Changing a nanobody against a bacterial alkylphosphonate uptake protein

Target, the alkylphosphonate uptake protein: MIVKDSNGTALADGDSVLVIKDLKVKGTSVTLKRGTLCKNIRLTDDEELIECNVEKVKGLVLRTEFLKKA

Starting nanobody, numbered sequentially: QVQLQESGGGLVQAGGSLRLSCAASGGTLSDYAMGWFRQAPGKEREFVAASLRKGGTTYYADSVRGRFTISRDNAKNTVYLEMNSLKPEDTAVYYCAAWDPEDVTLFVPNAYDFWGQGTQVTVSS

In silico complex, binder last:
């Protein structure tokens, strides 16, 4: 299983990614702005989802179609 | 639309174990991330454990890590919470919840779309 960003670039644990559009975090008042850097990602068992933390929101699970490798 | 029903709660002595079940109908659990939450009297509903839809990726609140295990049985369309080394502070109503994966945090109740009615767990000293 190969986890890929929105451009088809392979992702690995510890990579950094950039959010490619504004994303509302459901259940919170937080919006991740386009260009937000998410460091030290962790892959999940689902090729479409990765886990990361950002300054104000922990435990995010994000769709890779909205990310690009930094 | 998916409906969830918890079972397996009850009264147990401190140090004891229980296994909660959350059976789904009207939908397939393998399409959802699943979470367990709990609410003690006078407190807000708090995160306990979560499993992404394939079941290999799981998360736990720090207060239960090492004592509780979330698991799935897709053939029975059921998710479980195995609770070991129970403490009086684990006393709460436990809720099962389901979430269609989107850009959300798994640790807040408002991120979950479907909820069971809850099952009471009481841990006596």
């Amino acid at each position: 299983m190969i986890v890929k960003d929105s451009n088809g670039t392979a992702l690995a644990d510890g990579d950094s990614v950039l959010v490619i559009k504004d994303l509302k975090v459901k259940g919170t008042s937080v919006t991740l702005k386009r260009g937000t850097l998410c460091k030290n990602i962790r892959l999940t068992d689902d090729e479409e989802l990765i886990e990361c933390n950002v300054e104000k929101v922990k435990g995010l699970v994000l769709r890779t179609e909205f990310l690009k490798k930094a | 639309q998916v409906q969830l029903q918890e079972s397996g709660g009850g009264l147990v002595q401190a140090g004891g174990s229980l296994r909660l079940s959350c059976a789904a109908s009207g939908g397939t659990l393998s399409d959802y991330a699943m979470g367990w939450f709990r609410q003690a009297p006078g407190k807000e509903r708090e995160f306990v454990a979560a499993s992404l839809r394939k079941g290999g990726t799981t998360y736990y609140a720090d207060s239960v890590r090492g004592r509780f295990t979330i698991s799935r049985d897709n053939a029975k369309n059921t998710v479980y919470l195995e609770m070991n080394s129970l403490k009086p502070e684990d006393t709460a109503v436990y809720y099962c919840a389901a979430w269609d994966p989107e850009d959300v945090t798994l640790f807040v109740p408002n991120a979950y779309d479907f909820w069971g009615q809850g099952t009471q767990v009481t841990v006596s000293s």

Every structure and binding outcome here was computed, not measured.

The first mutant gave the binder leucine in place of Pro101, asparagine in place of Asp103 and tyrosine in place of Phe107, all in CDR3. Pro101 had grazed target Leu49 and Arg63, Asp103 had contacted target Leu23, Lys26, Leu62 and Arg63, and Phe107 had rested on target Lys58 and Gly59. Carrying these changes, the binder was predicted to bind more strongly, and it became the running best. Leu101 packed against target Leu49, and binder Asp100 gained a salt bridge to target Lys26. Either might have helped, but no single change could be credited.

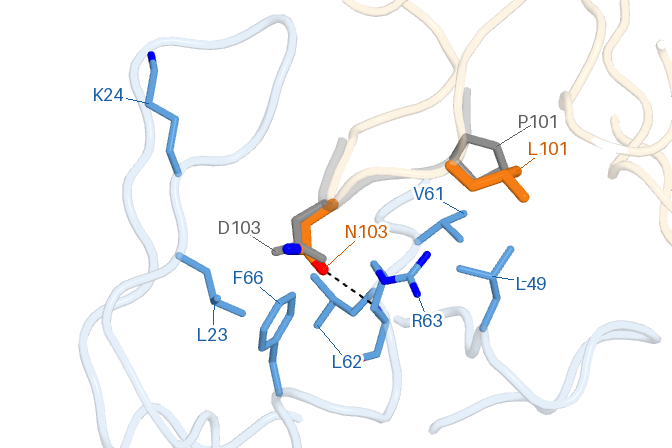
Asparagine at 103 and leucine at 101 near target Leu23, Leu49 and Leu62, with old side chains gray, new ones orange and the target blue. The close-ups each come from a single predicted structure, whose polar contacts are dashed; the description keeps to bonds found in a majority of the models.

Next came valine in place of Trp99, which had packed on target Val61, and serine in place of Thr105, which had touched target Val57 and hydrogen-bonded to the Lys58 backbone. This variant was expected to bind far more strongly, and both changes were kept. Val99 lay against target Lys26, Ser105 retained the hydrogen bond, and binder Asn103 reached the target's Lys24 backbone. Smaller side chains may have let the loop settle better.

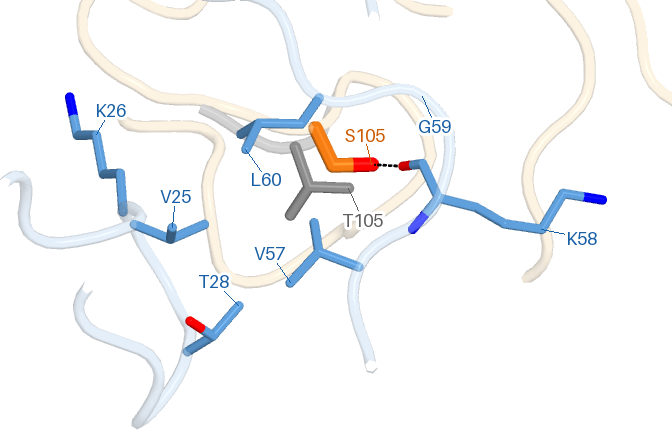
Serine at 105 near target Val57, Lys58 and Gly59.

Valine then went in place of Pro109, a CDR3 residue with no lasting target contact. This pushed predicted binding upward and gave a new running best. Val109 made no lasting contact either, but binder Leu52 now touched target Val61, and binder Ala111 touched target Lys26. Removing proline's backbone constraint may have helped indirectly.

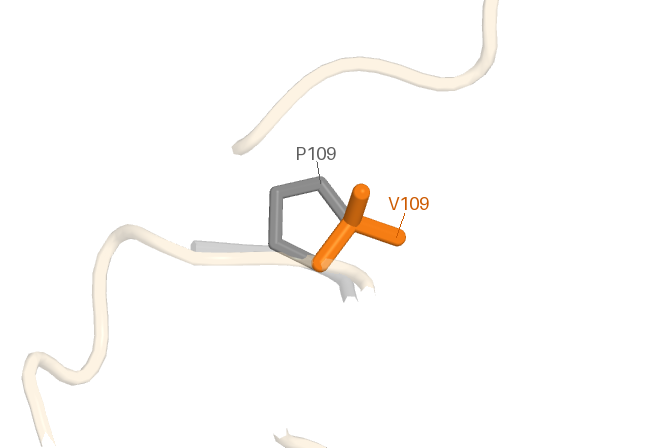
Valine at 109, with no target residue close enough to draw.

In CDR2, asparagine went in place of Lys54, which had leaned on target Asp46. Modelled binding held, and the running best stayed. Asn54 only brushed target Asp45 and Asp46, suggesting that the lysine had contributed little.

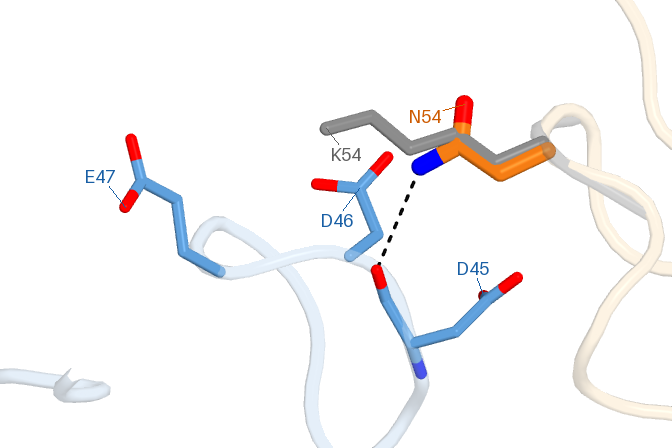
Asparagine at 54 near target Asp45 and Asp46.

Another mutant had isoleucine in place of both Thr57 and Leu101, and alanine in place of Tyr107. Thr57 had packed on target Thr44 and hydrogen-bonded to Asp45, Leu101 had touched target Leu49, and Tyr107 had covered target Lys58 and Gly59. By the model's reckoning, this was a far weaker binder than the running best. Both isoleucines still packed, but the hydrogen bonds at 57 vanished and Ala107 lost touch with the target. Either loss could have mattered.

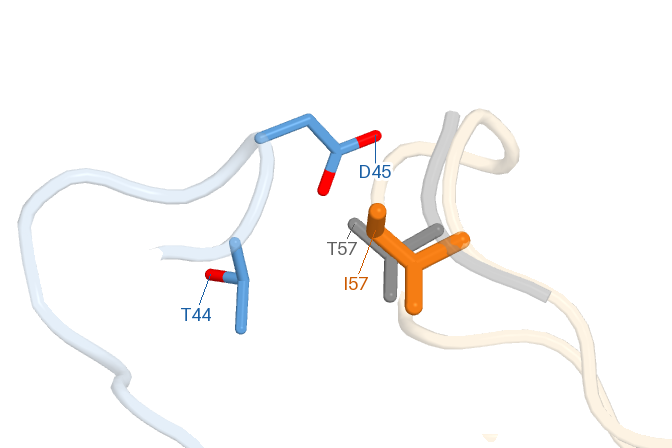
Isoleucine at 57 beside target Thr44 and Asp45.

Isoleucine was then tried in place of both Glu102 and Val108, which had rested on target Phe66 and Thr28 respectively. With this pair, the binder was predicted to be no different from the running best, which stayed. Both isoleucines merely skimmed the target, so the original contacts seemed dispensable.

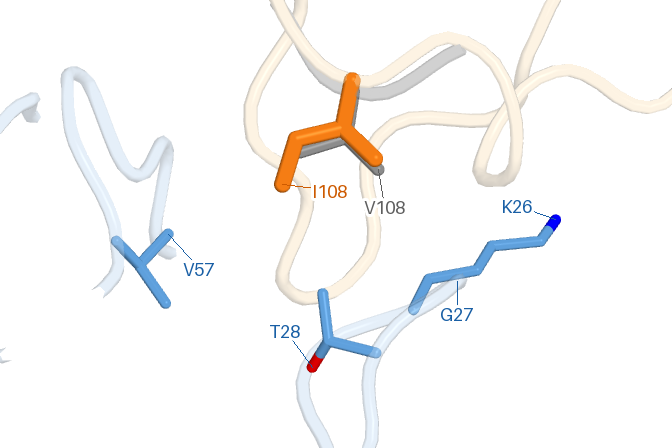
Isoleucine at 108 near target Gly27, Thr28 and Val57.

The next mutant combined aspartate in place of Gly55, valine in place of Thr57 and arginine in place of Asn103. Gly55 had grazed target Asp45, and Thr57 had hydrogen-bonded to it. Asn103 had packed on target Leu23 and Leu62 and bonded to the Lys24 and Lys26 backbones. The variant was expected to bind far less strongly. Asp55 put negative charge beside target Asp45, Val57 lacked threonine's hydrogen bonds, and Arg103 left target Leu62. All were plausible costs.

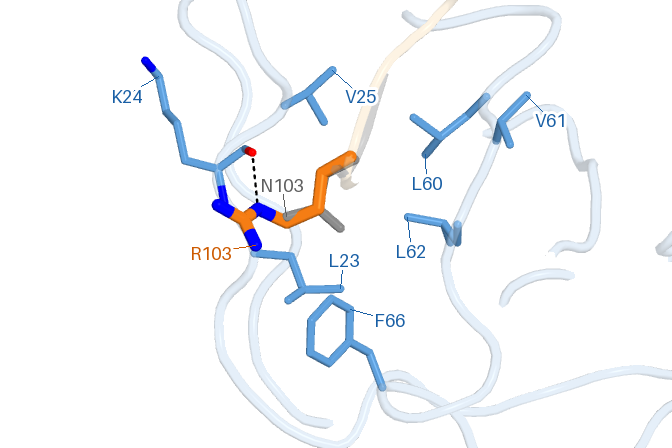
Arginine at 103 near target Leu23, Lys24 and Leu62.

Proline returned in place of Leu101, alongside isoleucine in place of Val108. The old residues had touched target Leu49 and Thr28 respectively. Predicted binding basically went nowhere, and neither change was kept. Pro101 also packed on target Leu49, hinting that leucine had not been essential to the first mutant's gain.

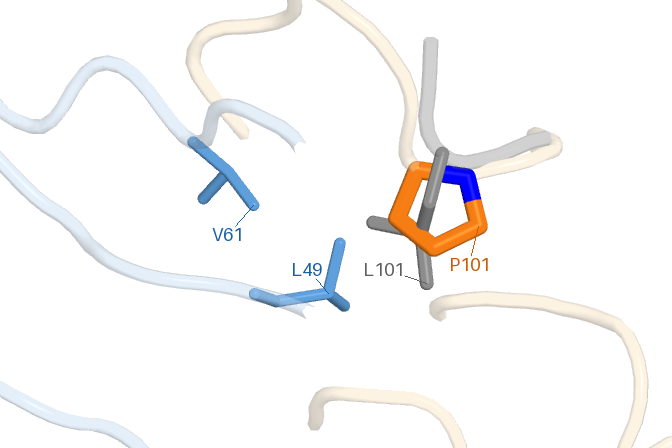
Proline at 101 near target Leu49 and Val61.

Then came tyrosine in place of Leu101 and arginine in place of Asn103, the binder's contacts with target Leu49 and with the Leu23 and Leu62 patch. Computed binding worsened sharply. Tyr101 moved to target Lys26, while Arg103 held only its backbone bond to that lysine. These bulky residues may not have fitted where the smaller ones had.

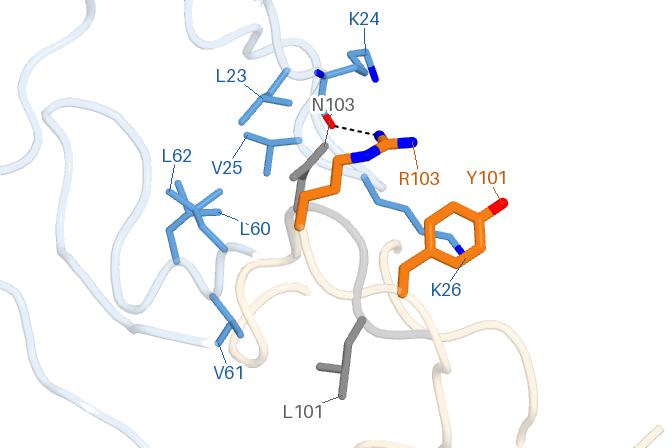
Arginine at 103 and tyrosine at 101 near target Leu23, Lys26 and Leu62.

Arginine went in place of Lys54, the neighbor of target Asp46. The model made this about as good a binder as the running best, which stayed. Arg54 formed salt bridges with target Asp46 and Glu47, but such pairs often gain little when water competes for the charges.

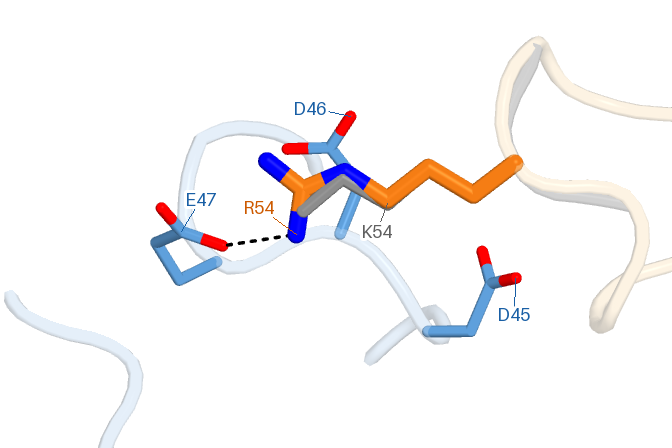
Arginine at 54 beside target Asp46 and Glu47.

Serine was tried in place of Thr57, which had both packed on target Thr44 and hydrogen-bonded to Asp45. Carrying serine, the binder was predicted to be weaker than the running best. The bonds to target Asp45 survived, but the Thr44 packing disappeared, as did binder Tyr59's hydrogen bond to target Glu51. Threonine's methyl group apparently helped seat CDR2.

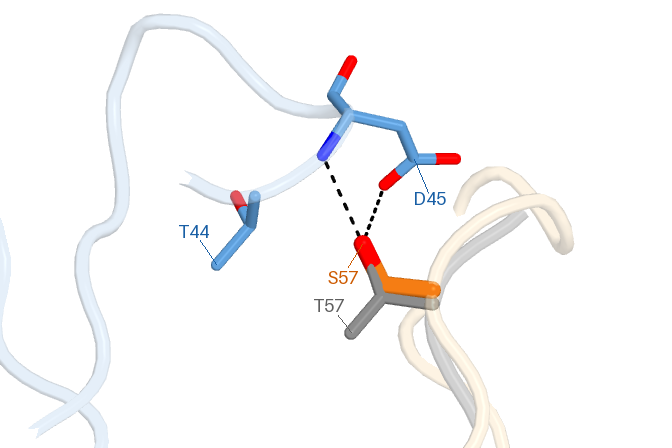
Serine at 57 beside target Thr44 and Asp45.

Another mutant had glutamine in place of Leu52, alanine in place of Gly56 and valine in place of Ala111. Leu52 had packed on target Thr44 and Val61, Gly56's backbone had bonded to target Asp45, and Ala111 had touched target Lys26. This variant was expected to bind much less strongly. Ala56 and Val111 kept their partners, but Gln52 made only glancing contact, so lost hydrophobic packing was one likely cause.

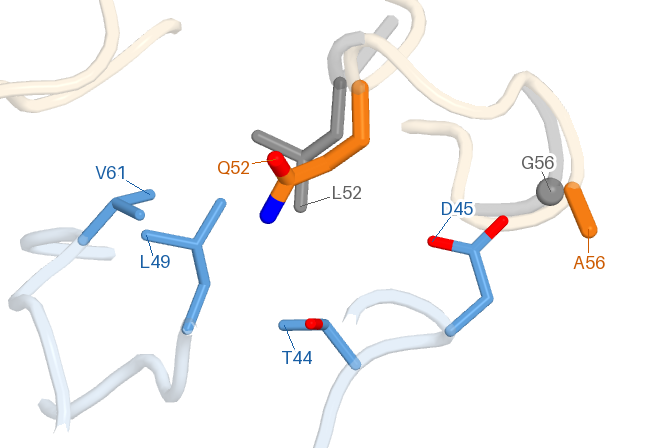
Glutamine at 52 and alanine at 56 near target Thr44, Asp45 and Val61.

Next were arginine in place of Gly56, threonine in place of Ser105 and serine in place of Asp113. The old residues had bonded to target Asp45, the Lys58 backbone and Lys26 respectively. Together the changes pushed predicted binding far downward. Arg56 found no salt bridge and Thr105 regained target Val57, while Ser113 gave up the salt bridge to target Lys26, perhaps the most costly difference.

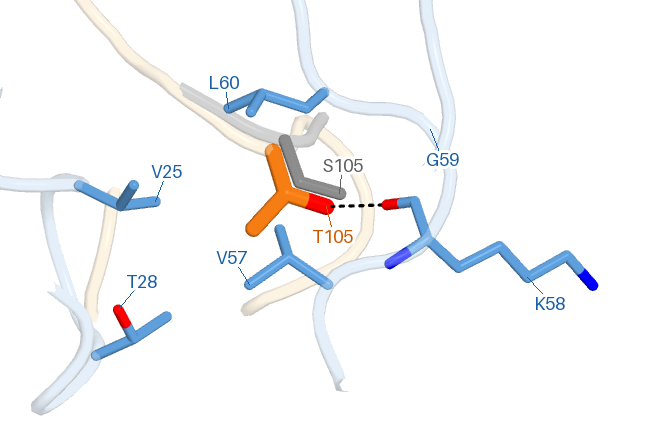
Threonine at 105 near target Val57, Lys58 and Gly59.

A further mutant carried valine in place of Gly55, asparagine in place of Gly56 and phenylalanine in place of Tyr107. The glycines had sat by target Asp45, and the tyrosine on target Lys58 and Gly59. Modelled binding fell steeply. The new residues kept those contacts, which left the drop largely unexplained, though replacing both glycines may have strained the CDR2 turn.

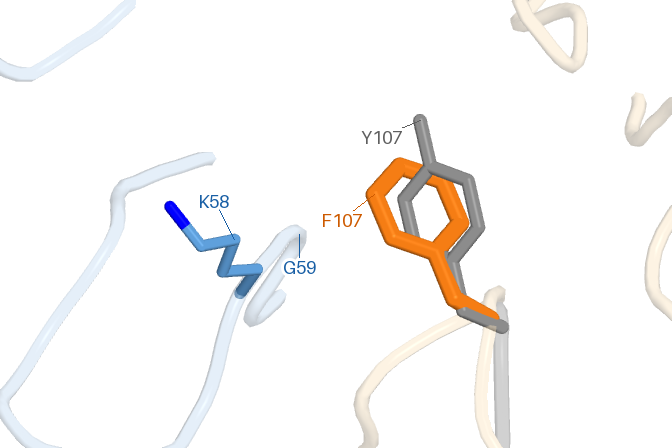
Phenylalanine at 107 against target Lys58 and Gly59.

Then came aspartate in place of Glu102, isoleucine in place of Asn103 and tryptophan in place of Tyr107. Their predecessors had met target Phe66, the patch around Leu23 and Lys24, and Lys58 and Gly59 respectively. By the model's reckoning, this binder was far weaker than the running best. Asp102 barely reached the target and Trp107 kept tyrosine's contacts. Ile103 packed widely but lost the bond to the target's Lys24 backbone, possibly a poor trade.

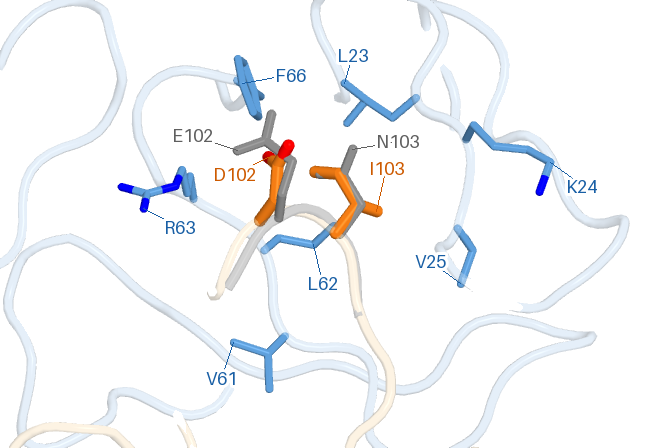
Isoleucine at 103 and aspartate at 102 near target Leu23, Lys24, Leu62 and Phe66.

Valine alone went in place of Asn103, which had combined packing with hydrogen bonds to the target's Lys24 and Lys26 backbones. With valine, the binder was computed to be weaker than the running best. Val103 packed on target Leu23, Val25, Leu62 and Phe66 but no longer bonded to Lys24. Despite its greasy neighbors, this site seemed to suit a compact polar side chain.

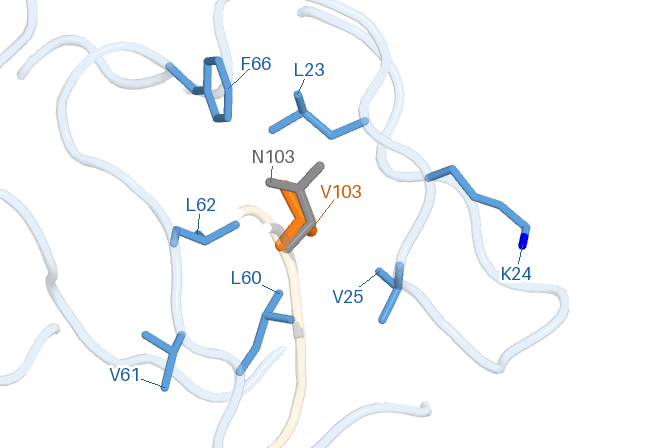
Valine at 103 among target Leu23, Val25, Leu62 and Phe66.

Another mutant had aspartate in place of Ser105, glutamine in place of Tyr107 and asparagine in place of Asp113. Ser105 and Tyr107 had both engaged target Lys58, and Asp113 had paired with target Lys26. This variant was predicted to bind less strongly. Asp105 and Gln107 made other contacts but left target Lys58, and Asn113 reduced the salt bridge to a hydrogen bond. Each could have contributed.

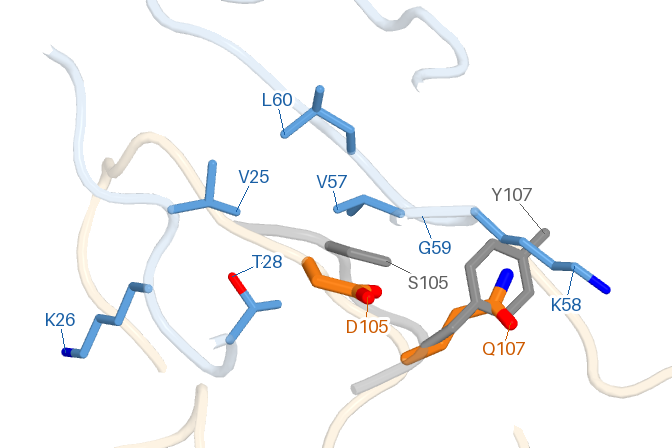
Aspartate at 105 and glutamine at 107 near target Lys26, Lys58 and Gly59.

In CDR2 again, lysine went in place of Arg53, alanine in place of Gly56 and proline in place of Thr57. Arg53 had formed salt bridges with target Asp46 and Glu48, and the other two had bonded to target Asp45. The trio drove predicted binding sharply downward. Ala56 kept its bond, but Lys53 lost target Glu48, and Pro57, with neither a hydroxyl nor a backbone NH, lost Asp45. The hold on this acidic loop had probably loosened.

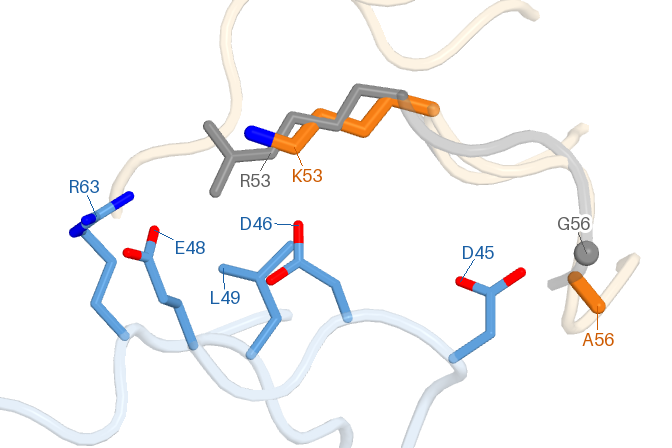
Lysine at 53 and alanine at 56 near target Asp45, Asp46 and Glu48.

Serine in place of Gly56 was paired with isoleucine in place of Thr57, both old residues having hydrogen-bonded to target Asp45. Computed binding held, and the running best stayed. Ile57 packed on target Thr44 and Asp45, while Ser56 added a side-chain hydrogen bond to Asp45. The pair seemed to share the jobs threonine had done alone.

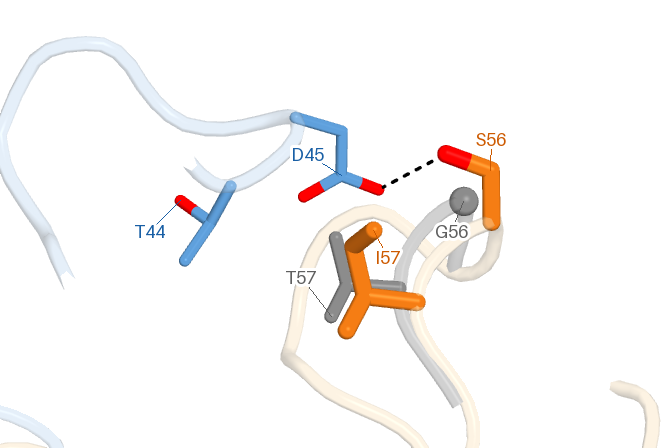
Isoleucine at 57 and serine at 56 beside target Thr44 and Asp45.

The overall best was the third mutant, predicted to bind far more strongly than the start through a confidently modelled interface. It carried Val99, Leu101, Asn103, Ser105, Tyr107 and Val109.

Its sequence: QVQLQESGGGLVQAGGSLRLSCAASGGTLSDYAMGWFRQAPGKEREFVAASLRKGGTTYYADSVRGRFTISRDNAKNTVYLEMNSLKPEDTAVYYCAAVDLENVSLYVVNAYDFWGQGTQVTVSS

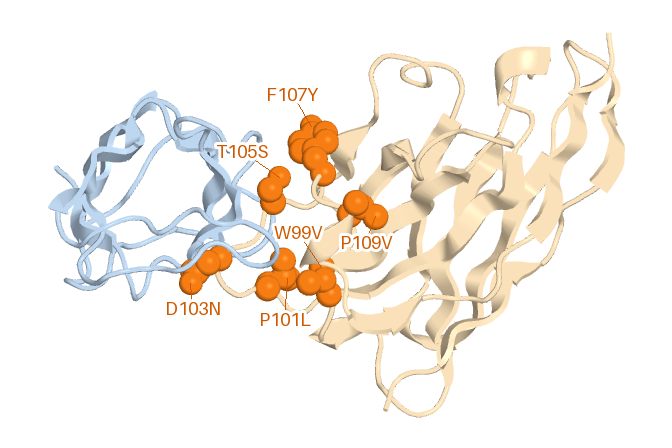
The final complex, with the target pale blue, the binder pale orange and side chains that differ from the start as orange spheres.

Against the target's acidic loop, the predictions favored a CDR2 offering both packing and hydrogen bonds. Binder Thr57 supplied both at target Thr44 and Asp45, and Ser56 with Ile57 did about as well. The best design also kept hydrophobic Leu52 on target Thr44 and Val61, Arg53 paired with target Asp46 and Glu48, and Tyr59 bonded to target Glu51.

In CDR3, the predictions favored compact, polar Asn103 near target Leu23 and Lys24, small residues at 99 and 105 as a pair, and valine over proline at 109. Binder Val104 bonded backbone to backbone with target Val61, aromatic Tyr107 covered target Lys58 and Gly59, and acidic Asp100 and Asp113 paired with target Lys26. Binder positions 54, 102 and 108 tolerated the changes tried alone or in neutral pairs.

The predictions argued most directly against serine at 57 and valine at 103. Combined changes also cautioned against arginine or isoleucine at 103, polar residues at 52, replacing Gly55, and losing the ring at 107 or the charge at 113. Extra contacts alone did not reliably improve predicted binding.